Side-chain swaps in a minibinder against an Exiguobacterium monooxygenase

The starting design was a helical minibinder of 91 residues, modelled against a helical stretch and a neighbouring loop of an antibiotic biosynthesis monooxygenase from Exiguobacterium. All structures and binding effects described here were computed, not measured.

Target sequence: MPSKLFITFGSGNFVDQIRSRDAQIRAAGGNGEALLWIETDGKSPFQSGNSYTLLETRGNFDEKGTIFYWSIPADQNSGDLFIHQVMSDPKVLGAEYGSFQALRIARVERATDLVLLIQFKDEGDASRYAKSVERLTVDQYAEEAGKSFAPSPIMKRYQLVPPLH

Starting binder: DYVEAVEKLLTSPKKIRFLVKKFVEEVVGEYVEESKVQEFRQKIRSNPKLSNEEVLDLAEKFAEEKVKDEEIKEELLKFVEKGKKVVEENQ

Modelled complex:
């Protein structure tokens, strides 16, 4: 299993150009931007963005659905608490909404900030989770983890972009 | 459905700042220009020591001054009043 995660953001106009660099690059679009990521033991194919060490891996990303992205300011201790809180309670990860297809928690290299990715394959399940107490509870855990930091946590949703042919 | 979820979490004063932010961003933000939502966020963010009462007063003022859709204005004002009751009940 890969140990590293690389994430970049780009304009929707350049998704196919960026994805052509490696067939393993995944993309999702939304809000006038695109989220691109790859899991690998090698080097990042991206010119910008963040590098992460994977901490939690569940399931495999599917080519369809919705990806929820959290960027979470945290120190080591508050980040470890966040991971424990979300991983110990399946309900906040969407168990009652058809369960997630894939989950990743990773830490920024040479820092302590976290990223959380959750994919739902079924769009109806994703829509219900997005509007749920459970999703808001993850947001609350992220807010508590980052409460000592100036940047606020970010949560965004993106729709998976079909693979290149 | 989302408004109900936000209101179910409104159970203690320590959640008020978080929930006001989420309500303005995710409920009100669909009905107000992005620049006005950003002004509200910046006002809260620039003043980290605001009390819960002050955060709620800012949200009330935002509803009255920046929200043109009457139904959404009323929803935000109802949410603010619920937040004020939570503050009062925990004094």
């Amino acid at each position: 299993m890969p140990s590293k995660l690389f994430i970049t953001f780009g304009s929707g106009n350049f998704v196919d150009q960026i994805r052509s660099r490696d067939a393993q690059i995944r993309a999702a679009g939304g809000n006038g931007e695109a989220l691109l990521w790859i899991e690998t033991d090698g080097k990042s194919p991206f010119q910008s963005g963040n590098s992460y060490t994977l901490l939690e891996t569940r399931g495999n990303f599917d080519e369809k659905g919705t990806i929820f992205y959290w960027s979470i300011p945290a120190d080591q201790n508050s980040g470890d608490l966040f991971i424990h809180q979300v991983m110990s309670d399946p309900k906040v990860l969407g168990a009652e909404y058809g369960s997630f297809q894939a989950l990743r928690i990773a830490r920024v290299e040479r820092a302590t900030d976290l990223v959380l990715l959750i994919q739902f394959k079924d769009e109806g399940d994703a829509s219900r989770y997005a509007k749920s107490v459970e999703r808001l509870t993850v947001d609350q855990y992220a807010e508590e983890a980052g409460k000592s930091f100036a940047p606020s946590p970010i949560m965004k949703r993106y729709q998976l972009v079909p693979p290149l042919h | 459905d989302y408004v109900e979820a936000v209101e179910k979490l409104l159970t203690s004063p320590k959640k008020i700042r978080f929930l006001v932010k989420k309500f303005v961003e995710e409920v009100v933000g669909e009905y107000v220009e992005e620049s006005k939502v950003q002004e509200f966020r910046q006002k809260i963010r620039s003043n980290p020591k605001l009390s819960n009462e002050e955060v709620l007063d800012l949200a009330e003022k935002f509803a009255e001054e920046k929200v043109k859709d009457e139904e959404i204005k009323e929803e935000l004002l109802k949410f603010v009043e619920k937040g004020k009751k939570v503050v009062e009940e925990n004094q």

The binder's first helix laid Tyr2, Ala5, Lys8 and Leu9 over a patch around the target's Val133 and Leu136. From the second helix, Phe18 rested on the target's Asp139, Gln140 and Glu143, while Lys21, Lys22 and Glu26 formed salt bridges to the target's Glu143, Asp139 and Arg135, respectively. Arg45, on the third helix, reached the target loop from Ala150 to Ser152. Each step below was made from, and compared with, the best design at that point, called the baseline.

The first step, E26N, was predicted to impair binding severely. Glu26 had paired with the target's Arg135, although it also lay near the like-charged Asp139. With a shorter, neutral asparagine there, the binder could not be placed reliably on the target. The salt bridge was probably worth more than any relief from repulsion, and Glu26 stayed.

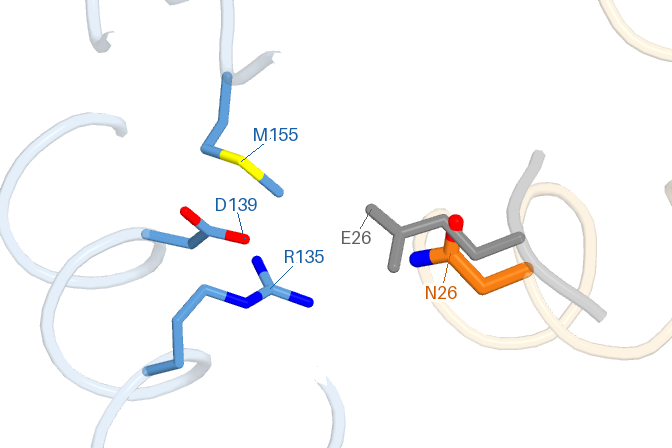
The E26N swap, with the old side chain in gray, the new one in orange, and target residues Arg135, Asp139 and Met155 in blue. Only one of the repeated predictions is pictured each time, with dashes for its possible hydrogen bonds; the text follows the consensus of the predictions, so the two can differ.

With L9M, the design was expected to be a stronger binder, and it became the baseline. Met9 sat against the target's Val133 and Leu136 just as leucine had, so its flexible, unbranched chain may simply have fitted that hydrophobic surface better. Elsewhere, the binder's Arg45 gained a salt bridge to the target's Glu143, which could also have contributed.

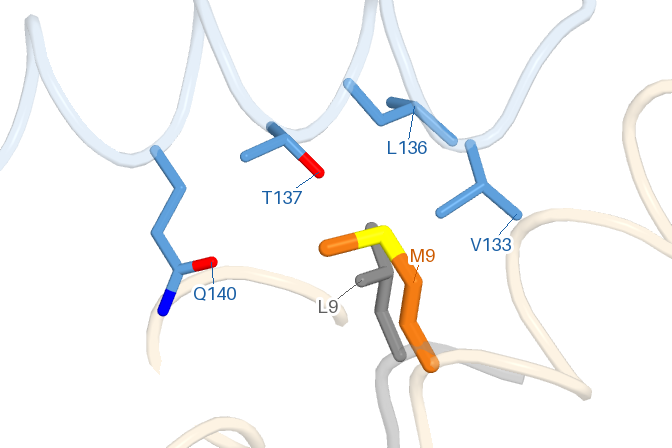
L9M beside target residues Val133, Leu136, Thr137 and Gln140.

F18A gave what was expected to be a far weaker binder. The Phe18 ring had covered the target's Asp139, Gln140 and Glu143, polar residues whose carbon stems still offer a surface to lean on. Cutting it back to a methyl group left no dependable model of the complex, suggesting that the ring anchored the second helix.

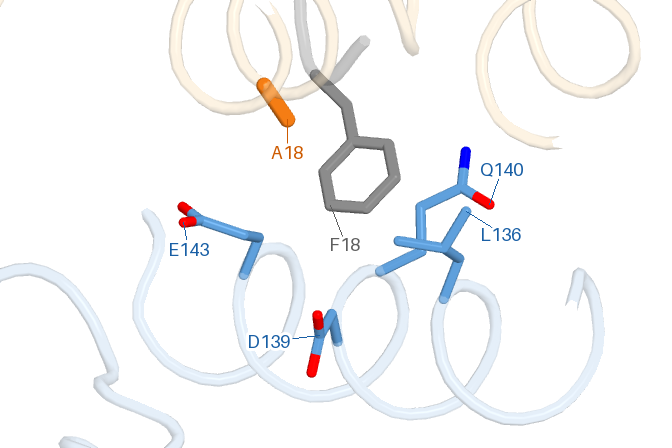
F18A with the target's Leu136, Asp139, Gln140 and Glu143.

Next, A5I was predicted to leave binding about the same. Ala5 had touched the target's Ser132 and Val133, whereas isoleucine kept only Val133, and the binder's Tyr2 picked up a hydrogen bond to the target's Arg135. The larger side chain was accommodated without a clear benefit, so the baseline kept alanine.

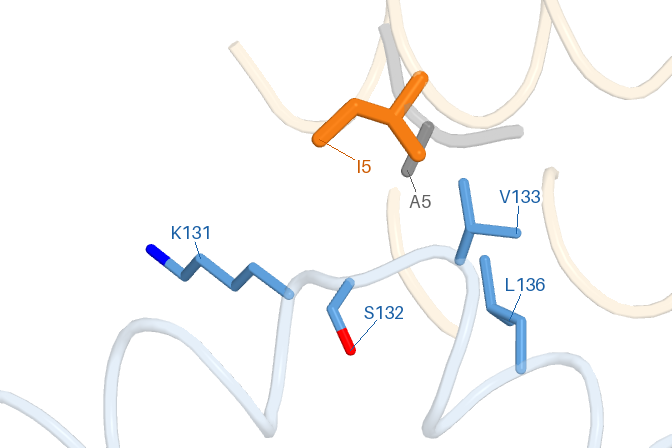
A5I near target residues Lys131, Ser132, Val133 and Leu136.

The Y2M swap was predicted to improve binding greatly, and it was carried forward with L9M. Tyrosine and methionine both lay against the target's Lys131 and Leu136, so the contacts alone did not explain the gain. One possibility is that a slim, pliable side chain settled between the leucine and the lysine's carbon stem more easily than a rigid ring.

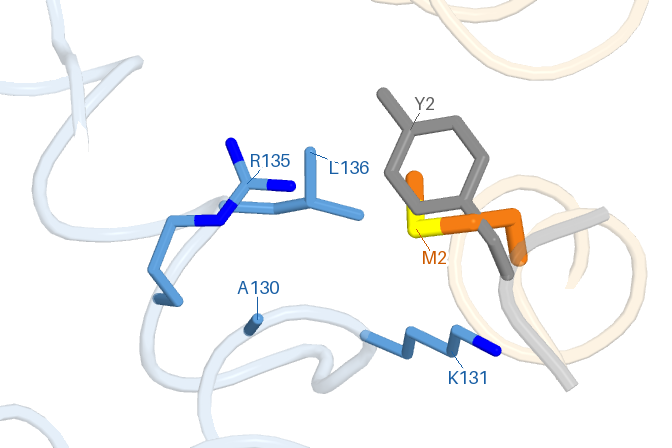
Y2M alongside the target's Ala130, Lys131, Arg135 and Leu136.

At the same position, M2D was expected to make a much weaker binder. Aspartate lost the contact with the target's Leu136 and only grazed Lys131, despite their opposite charges. This spot seemed to call for reach and nonpolar surface more than a charge partner, and Met2 was retained.

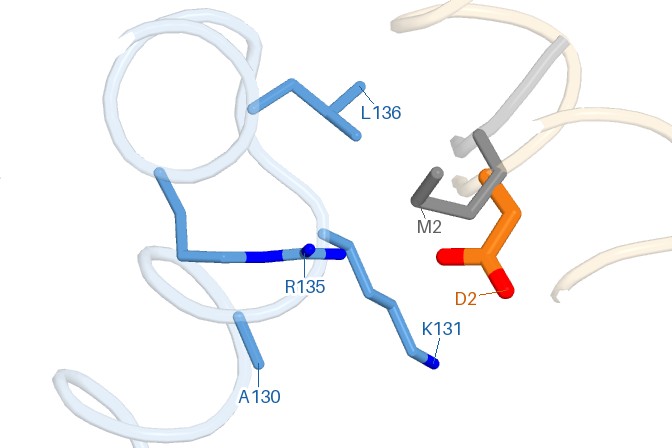
M2D and the surrounding target residues Ala130, Lys131, Arg135 and Leu136.

Combining two earlier swaps as F18A+E26N was predicted to impair binding heavily. The pair removed both the ring lying on the target helix and the charge facing the target's Arg135, and no trustworthy bound arrangement emerged. The methionines now in the first helix evidently could not make up for that double loss.

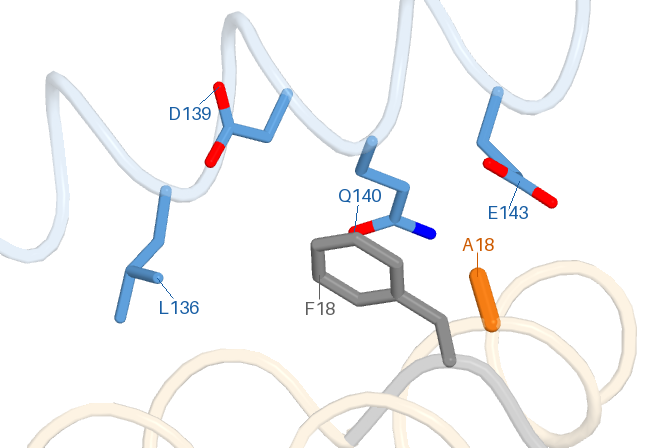
The F18A swap of F18A+E26N, with target residues Leu136, Asp139, Gln140 and Glu143.

The F18E variant was expected to be a far weaker binder than the baseline. Glutamate put a negative charge where the ring had met the target's acidic Asp139 and Glu143. Repulsion may have compounded the lost packing, though the binder's placement was too uncertain to show new contacts.

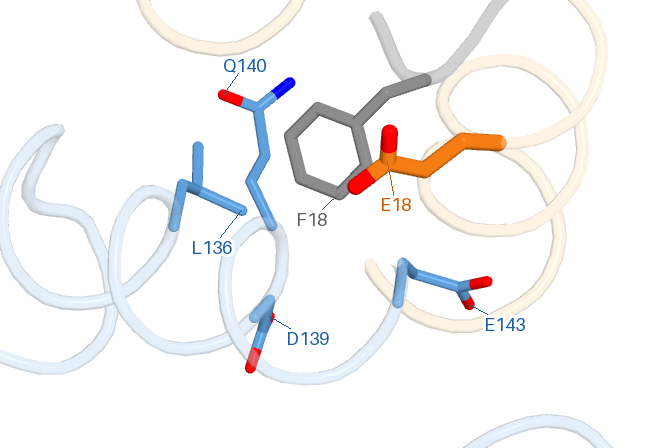
F18E facing the target's Asp139, Gln140 and Glu143.

F18S was predicted to impair binding sharply. Serine did form a hydrogen bond to the target's Gln140, but the ring's broad contact from Asp139 to Glu143 was gone. A small polar link was apparently a poor substitute for that coverage.

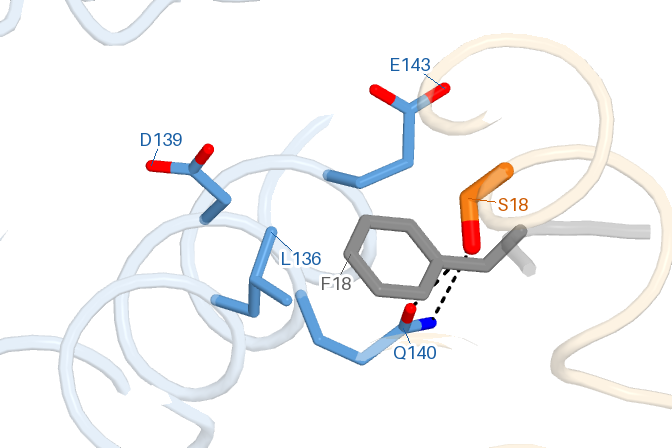
F18S shown with target residues Leu136, Asp139, Gln140 and Glu143.

With F18K, the design was expected to be a much weaker binder. Lysine might look like a natural partner for the target's Asp139 and Glu143, yet it yielded no convincing docked structure. Since small, polar, acidic and basic replacements had all fared badly, the likeliest requirement was the large nonpolar face of Phe18, which stayed in the baseline.

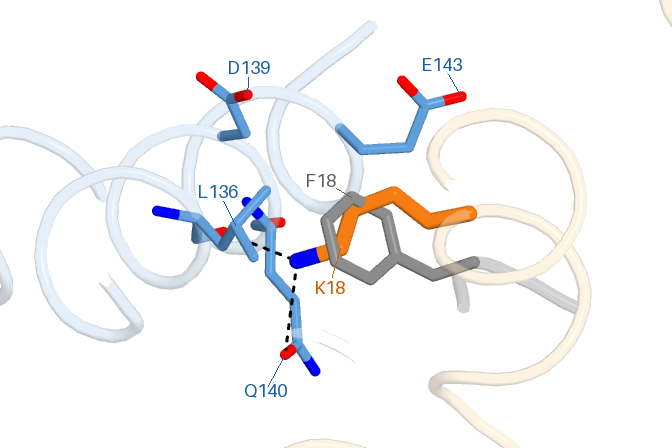
F18K next to the target's Asp139, Gln140 and Glu143.

K84R made no appreciable difference to predicted binding. The position lay on the binder's fifth helix, where neither lysine nor arginine made lasting contact with the target. That was unsurprising for a charge-preserving swap outside the interface, and it was not kept.

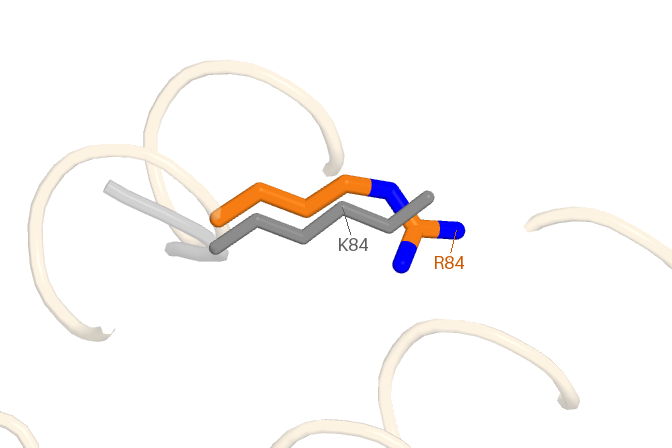
K84R, with no target residue near enough to be drawn.

The paired swap K21M+R41K was predicted to improve binding, and both changes joined the baseline. On the second helix, Met21 gave up the salt bridge that lysine had made to the target's Glu143 and only brushed that residue. On the third, Lys41 formed a hydrogen bond to the target's Ser152, which arginine had hardly reached. The new bond may have helped, and the old bridge may have been dispensable because the binder's Arg45 also paired with Glu143. Neither swap was tried alone, so the credit could not be divided.

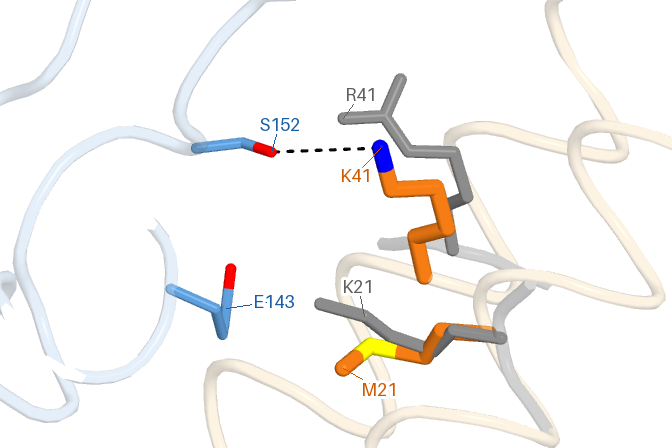
K21M+R41K with target residues Glu143 and Ser152.

Back on the first helix, A5L was expected to produce a far weaker binder. Leucine kept alanine's contacts with the target's Ser132 and Val133 and added Lys131 and Leu136, but the binder's Met2 lost its hold on Lys131. Leucine may therefore have crowded a more useful neighbour. Because the equally large isoleucine had been tolerated, shape could have mattered more than size, although that earlier step was made with tyrosine at position 2. Ala5 remained.

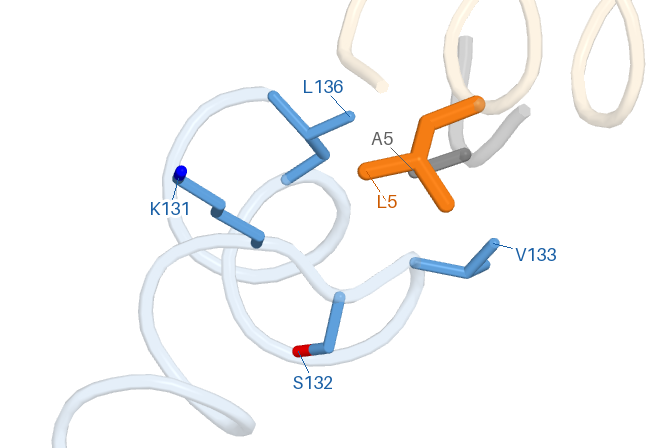
A5L among the target's Lys131, Ser132, Val133 and Leu136.

Together, K15N+E26F were predicted to impair binding greatly. Asn15, on the second helix, made a hydrogen bond to the target's Gln140, which Lys15 had only skimmed in the baseline. Phe26 leaned on the target's Arg135 in place of the salt bridge, and the binder's Lys41 lost its bond to the target's Ser152. Losing the Glu26 charge would fit the E26N result, but a cost from K15N could not be excluded. Neither swap was adopted.

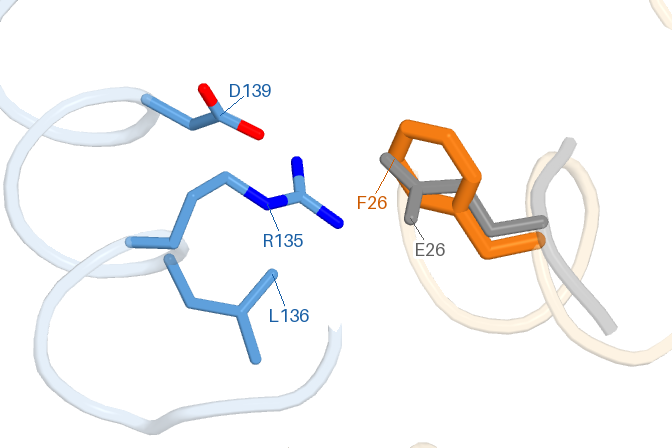
The E26F swap of K15N+E26F, with target residues Arg135, Leu136 and Asp139.

The K22F design was expected to be a much weaker binder. Lys22 had rested on the target's Leu136 and bridged to Asp139, despite lying close to the positive Arg135. Phenylalanine kept only the Leu136 contact. The binder's Glu26 also lost its bridge to Arg135, along with its unfavourable closeness to Asp139, and Ala5 came away from the target's Ser132. This suggested that the binder's Lys22 and Glu26 worked as a unit, matching the opposite charges on the target helix.

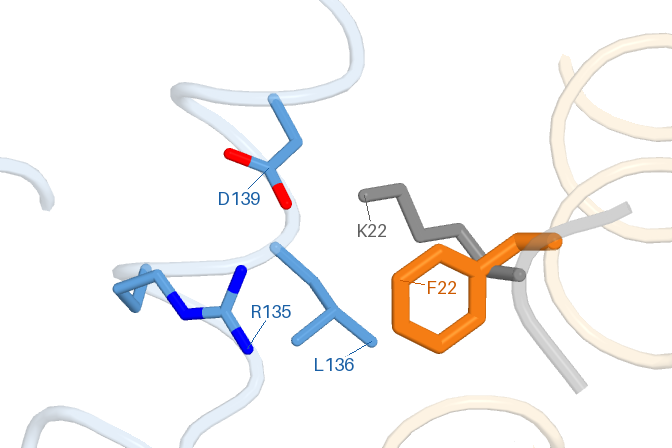
K22F beside the target's Arg135, Leu136 and Asp139.

The best design overall carried Y2M+L9M+K21M+R41K. It was expected to be a far stronger binder than the starting design, and its interface was modelled with confidence.

Its sequence: DMVEAVEKMLTSPKKIRFLVMKFVEEVVGEYVEESKVQEFKQKIRSNPKLSNEEVLDLAEKFAEEKVKDEEIKEELLKFVEKGKKVVEENQ

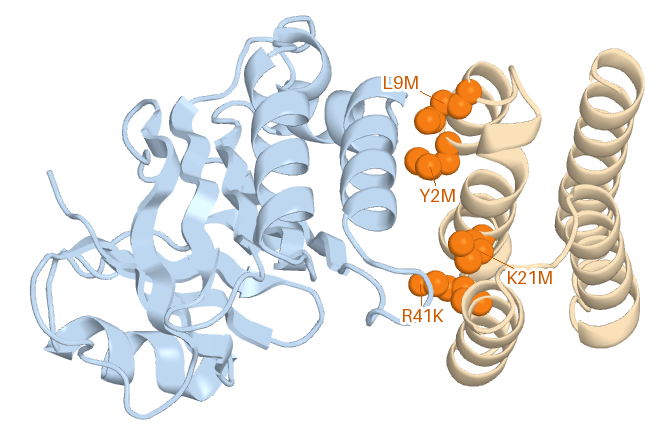
The whole final complex, with the target in pale blue, the binder in pale orange, and the side chains changed by Y2M+L9M+K21M+R41K as orange spheres.

For this target, the predictions favored flexible hydrophobic side chains, here methionines, at binder positions 2 and 9, covering the target's Lys131, Val133 and Leu136, with alanine sufficient at position 5 between them. On the second helix they favored phenylalanine at 18, lysine at 22 for the target's Asp139, and glutamate at 26 for its Arg135. Toward the target loop, the preferred design offered hydrogen bond donors at 41 and 45, though Lys41 was only assessed together with Met21 and Arg45 was never varied. The predictions argued against aspartate at 2, leucine at 5, a small or charged residue at 18, and trading the salt bridges at 22 or 26 for neutral side chains, even ones that still touched the target.